The starting design was a nanobody, a single antibody domain, for which the model found no confident pose on the target, a TIGR01244 family phosphatase from Hyphomicrobiales. All structures and outcomes here were computed, so each verdict reflects a predicted interface and none comes from an experiment.

Target sequence: MFFFRGSKPSIRKIDDRCSISGQIGVDDVKAIAEAGFKAIVCSRPDNEQSGQPAFADIAREARKHGLAAAHIPVSGFLTQSQAMRFRETMDAVDGPVLVYCLSGARAASLYSTYRK

Starting nanobody sequence: QVQLVESGGGLVQAGDSLRLSCAASGRTSNTFDMAWFRQAPGKEREFVAAIRWVSGSTYYADSVRGRFTISKDNAKNTVNLRMNSLKSEDTAIYYCAASRLYTDPSPYNAELYDYWGQGTQVTVSS

Modelled complex:
């Protein structure tokens, strides 16, 4: 099990539009906003593991800091619908976006559907 | 910080048409949904219509479907509500709202909207 409490998430920059990470906590959102991100996209379904921060709690904190928030949960192979929703999200946001899941792998895969 | 300003309200007769506009200003680039809600005196605020900004997908309350049309103008950052075949029960203050949250697919819930206009009065006389 990947533990997230008590450590800061490792954020990896892909390009000017996207960085990816593993699971974030509510306490991480302020620093994400201060780093210049404009939105947080969660690609992890709620309730995958005990103790997992709910997306609603992340989104609520994001709103307090002026960040947009979106939930595009991926639990298997990427679907056309998920790719379309991700494209809409990225097109609606002007600036860098943090996309996260448990490890960052699904987030990276989701971004690859947008990247040219 | 998004500011929303409604316009186009007024007094009309039943059967008339009216067009409301909502001008959005400030940092609008991270807005996912825009909507119209209304509140009649003594009643709870209710959903009227919504539009997803990027896709243009539209949603309507059953009470207005077929009579009202929501649309957007990307160049002017406005959302419009064309109201045809107005009825006395359409009398209300109409509020424009905007959300920075993209979630599956409940544009109907006022709790999803972060920004609200001051409202514009629509009065339909019988």

Residues are numbered sequentially along each chain, not by an antibody scheme. The substitutions fell in the nanobody's binding loops, CDR1, CDR2 and CDR3, and the starting design served as the current lead until a variant beat it.

Round 1 made R100W in CDR3, where the arginine had no contacts that could be trusted. The substitution was predicted to be deleterious. The variant also lacked a reliable pose, so no contact explained the decline.

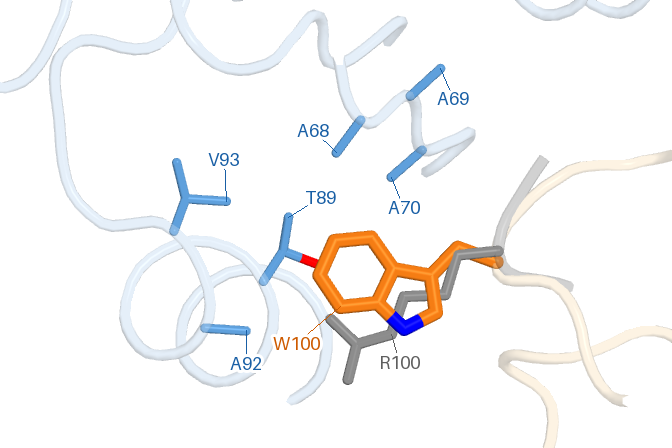
R100W near target A68, A69 and A92, with the old binder laid onto the new pose; the old side chain is gray, the new one orange and target residues blue. Dashes in these pictures mark polar contacts in a single prediction; the text counts only contacts that most of the models share.

Round 2 moved one position along with L101Y, replacing a leucine that likewise had no assignable partner. This was computed to be unfavorable. The larger, more polar tyrosine left the nanobody's placement uncertain and the cause unknown.

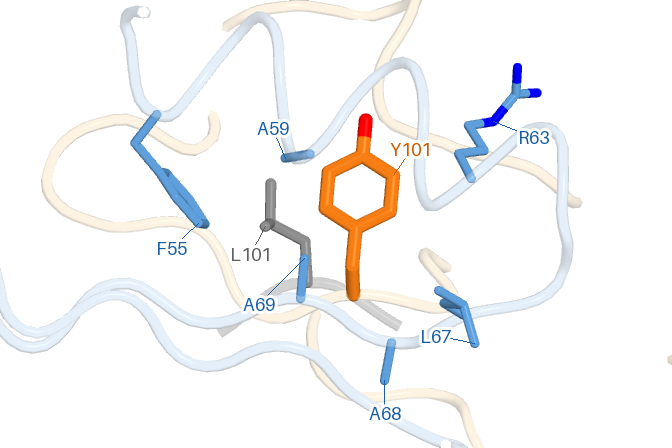
L101Y with target F55, A59, R63 and A69.

Round 3 combined R27W in CDR1 with R100W, and neither arginine had a known contact. The pair was expected to reduce affinity. Once more no dependable pose emerged, and the effect of R27W could not be separated from that of its partner.

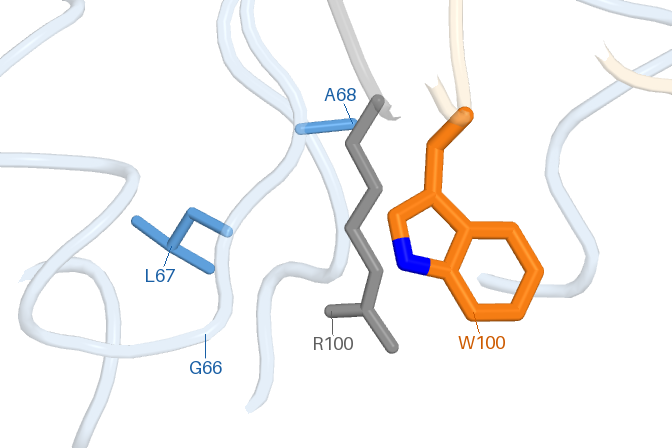
R100W with target G66, L67 and A68.

Round 4 tried N30G in CDR1, removing the side chain of an asparagine with no established place on the target. The change was predicted to strengthen binding greatly, and the variant became the current lead. There was now a confident pose, in which G30 made a backbone-to-backbone hydrogen bond with target A92. CDR2 rested on the helix carrying target E88, while CDR3 paired with the target strand at A69 and H71. Glycine takes little room and can adopt backbone angles that other residues resist, either of which may have let CDR1 approach the end of the helix.

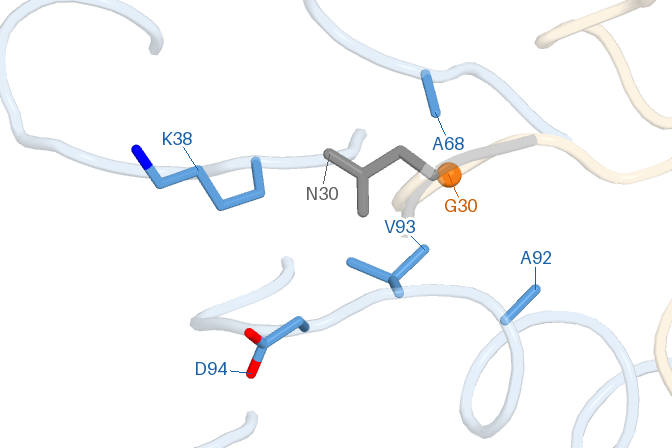
N30G with target A92, V93 and D94.

Round 5 introduced V54D in CDR2, where the valine lay against E88, D91 and A92 of the target helix. It was predicted to be very harmful, and the pose became unreliable. Valine could cover the nonpolar parts of those residues, whereas aspartate probably brought a negative charge too near the acidic E88 and D91.

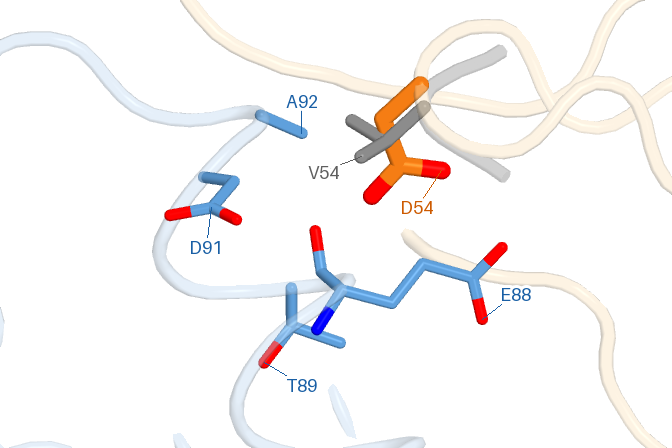
V54D with target E88, D91 and A92, the variant laid onto the earlier design's pose.

Round 6 paired R100L with L101E. R100 had hydrogen-bonded to the backbone of target G66, rested on A68 and paired backbone to backbone with A69, while L101 had packed against target F55 and A69. Together the substitutions were computed to be strongly unfavorable, and the model could no longer place the nanobody. A charged glutamate would suit that hydrophobic patch poorly, and leucine offers no side-chain hydrogen bond, but either change could have been responsible.

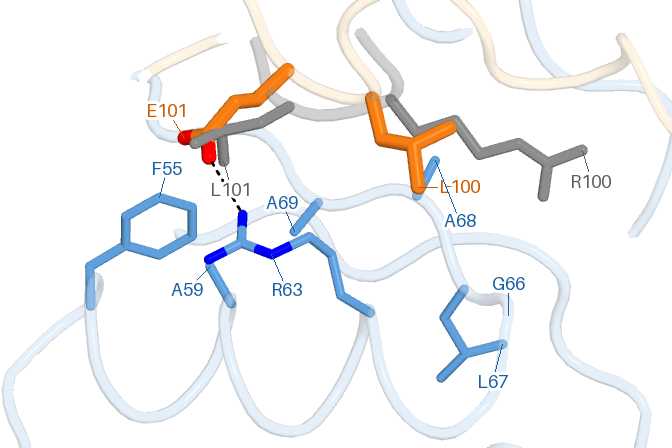
R100L and L101E with target F55, G66, A68 and A69.

Round 7 brought together T31S in CDR1 and Y102E in CDR3. T31 had only grazed target A92. Y102 had made backbone hydrogen bonds with target A69 and H71, packed against A70, R85, E88 and T89, and hydrogen-bonded to E88. A large drop in affinity was expected, and no trustworthy pose remained. Y102E was the likelier cause, since it removed a ring bridging strand and helix and put an acid near E88, though it was not tested alone.

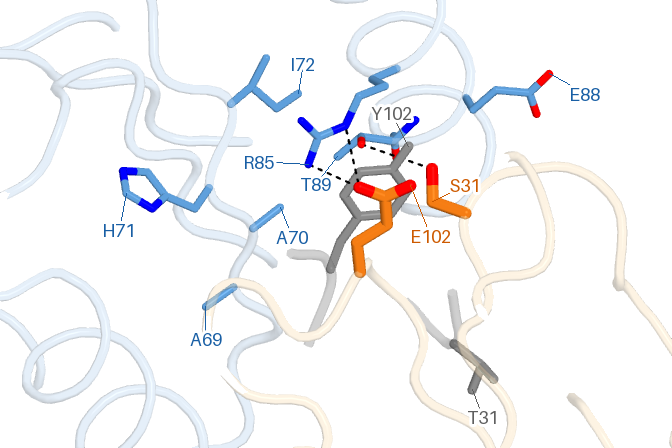
Y102E and T31S, with target A69, H71, R85, E88 and T89.

Round 8 revisited CDR1 with G30S, at the glycine whose backbone bonded to target A92. This was predicted to weaken binding sharply, and the pose was lost. Serine has the backbone groups for that bond, as asparagine had, which suggested that the position needed glycine's compactness or flexibility.

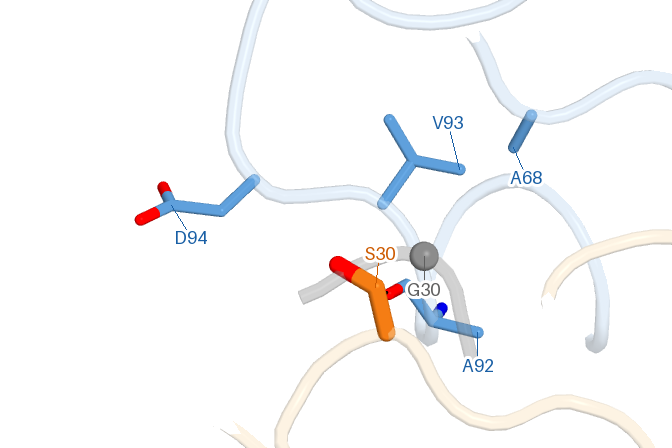
G30S with target A92, V93 and D94.

Round 9 changed the neighbor with S29M. The serine had sat against D94 in a target loop and hydrogen-bonded to its backbone. The substitution was predicted to be highly deleterious, leaving the nanobody without a secure placement. Methionine is longer and has no hydroxyl, so it plausibly fitted badly at this close, polar contact.

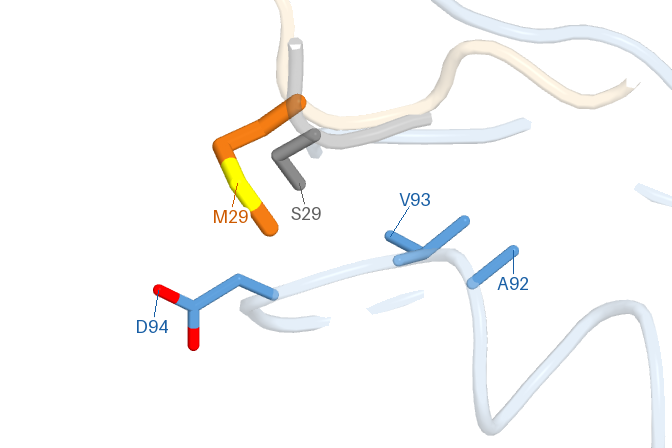
S29M with target A92, V93 and D94.

Round 10 combined R52S in CDR2 with R100L. R52 had leaned on target E88, and R100 had engaged target G66, A68 and A69. The combination was computed to be very unfavorable. The nanobody adopted a different pose, with S52 making no lasting contact and L100 lying against target R85 and E88. Losing both arginines may have loosened its hold on helix and strand, although their shares could not be told apart.

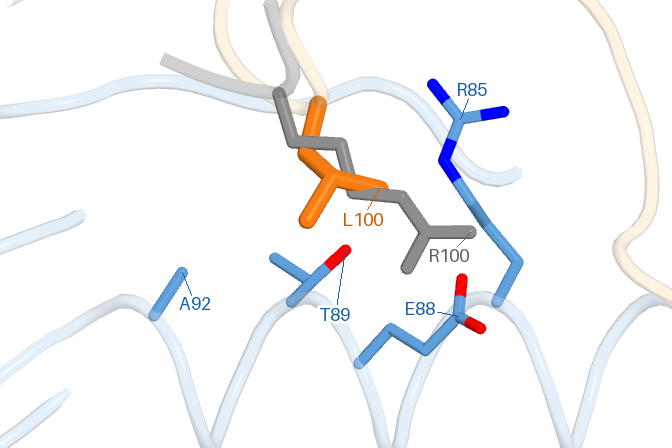
R100L with target R85, E88, T89 and A92, the old binder laid onto the new pose.

Round 11 made V54H and R100Y, replacing the valine on target E88, D91 and A92 and the arginine beside target G66, A68 and A69. These were expected to reduce affinity substantially. With no credible pose to inspect, crowding by either new ring was only a possible explanation.

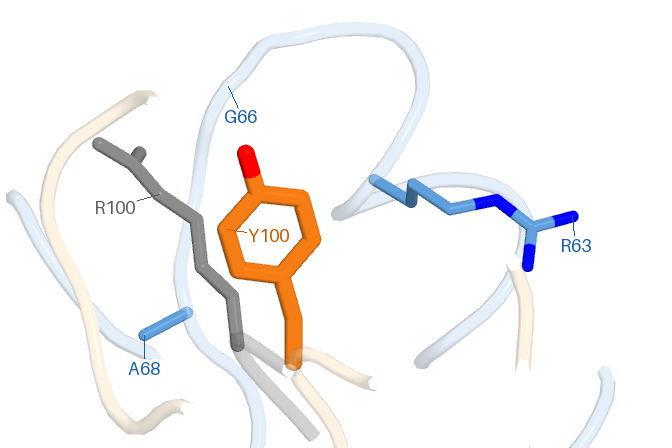
R100Y with target R63, G66 and A68.

Round 12 tested S55Q in CDR2, where the serine touched target E88 and hydrogen-bonded to it. The change was predicted to be harmful. Q55 merely brushed E88, and the nanobody also lost the packing of R52 on E88 and of Y102 on T89. Glutamine can donate hydrogen bonds too, but it was probably too long for this spot and disturbed the fit nearby.

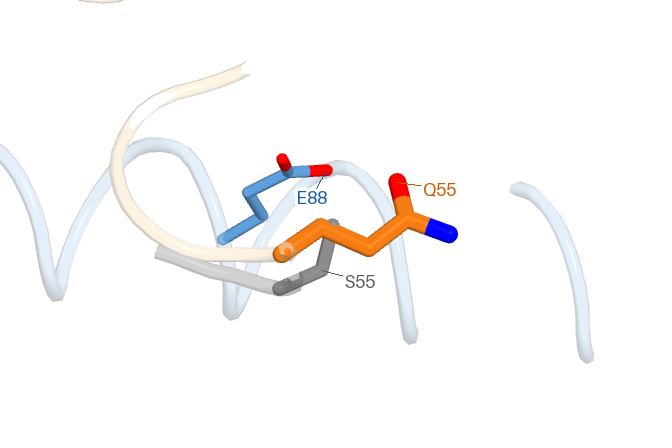
S55Q with target E88.

Round 13 joined T31I with L101I. T31 had lightly touched target A92, and L101 had lain against target F55 and A69. The pair was predicted to be beneficial, and both substitutions were carried into the current lead. I31 still only skimmed A92, I101 made light contact with target F55, A59, R63 and A69, and R100 lost its hydrogen bond to G66. These contacts did not account for the gain. Isoleucine kept position 101 aliphatic and may have subtly reshaped the loop, but neither substitution could be credited alone.

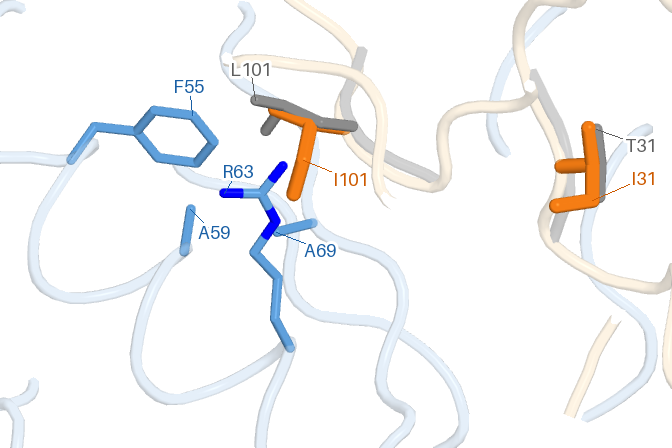
L101I and T31I, with target F55, A59, R63 and A69.

Round 14 tried G30I, again at the glycine bonded to the backbone of target A92. It was computed to be severely unfavorable, and the pose no longer held. Asparagine, serine and isoleucine had now all left the nanobody unplaced, supporting the inference that this position had little tolerance for a side chain.

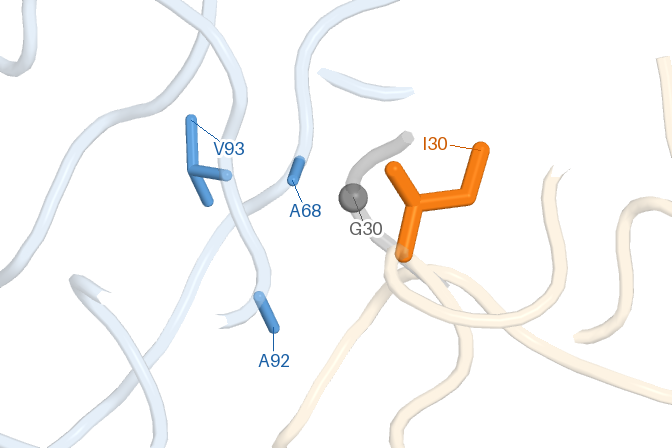
G30I with target A68, A92 and V93.

Round 15 made Y113K in CDR3, where the tyrosine had only glancing contact with target R63. The substitution was expected to enhance affinity, and the variant became the current lead. K113 formed a hydrogen bond to R63 through its backbone, and the nanobody's T103 gained packing on target F55. Its D114 stopped packing on R63, though the two were joined by a salt bridge in this design. Since lysine and arginine are both positive, the benefit probably came from the loop settling differently, not from attraction between them.

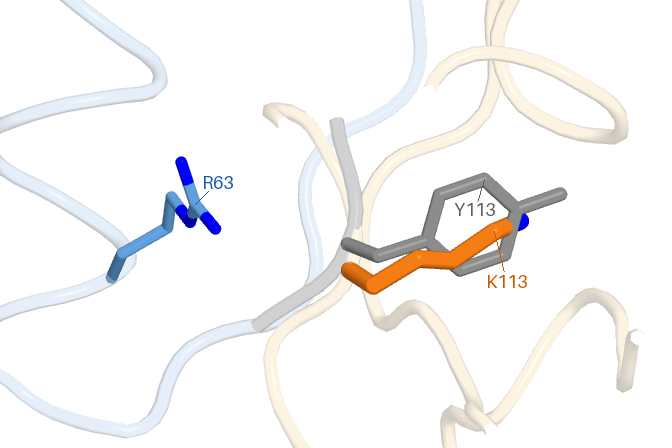
Y113K with target R63.

That variant was the best design overall. It carried N30G, T31I, L101I and Y113K, had a confident interface and was predicted to bind far more strongly than the starting design.

Final nanobody sequence: QVQLVESGGGLVQAGDSLRLSCAASGRTSGIFDMAWFRQAPGKEREFVAAIRWVSGSTYYADSVRGRFTISKDNAKNTVNLRMNSLKSEDTAIYYCAASRIYTDPSPYNAELKDYWGQGTQVTVSS

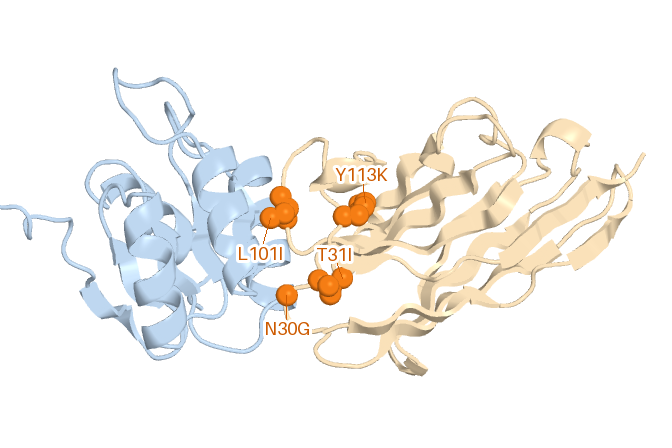
The whole final complex, with the target pale blue, the binder pale orange and the side chains that differ from the start as orange spheres.

The predictions favored a binder that spanned the target's A68 to H71 strand and the neighboring helix. In CDR1 they favored glycine at 30 for the backbone bond to target A92 and a small polar serine at 29 beside D94, with F32 covering target A68, T89, A92 and V93. In CDR2 they favored a compact hydrophobic valine at 54 and a short hydrogen-bonding serine at 55, with R52 also resting on target E88.

In CDR3, the preferred arrangement paired the backbones of R100 and Y102 with the target strand, while the tyrosine ring reached the helix. An aliphatic residue at 101 and T103 faced the surface around target F55 and R63, and R63 was held by the backbones of E111 and K113 and the charge of D114. The predictions argued against side chains at binder position 30, longer residues at 29 or 55, and an acid at 54. Acids at 101 or 102 and replacement of R52 or R100 also looked best avoided, though that evidence came mostly from combined substitutions.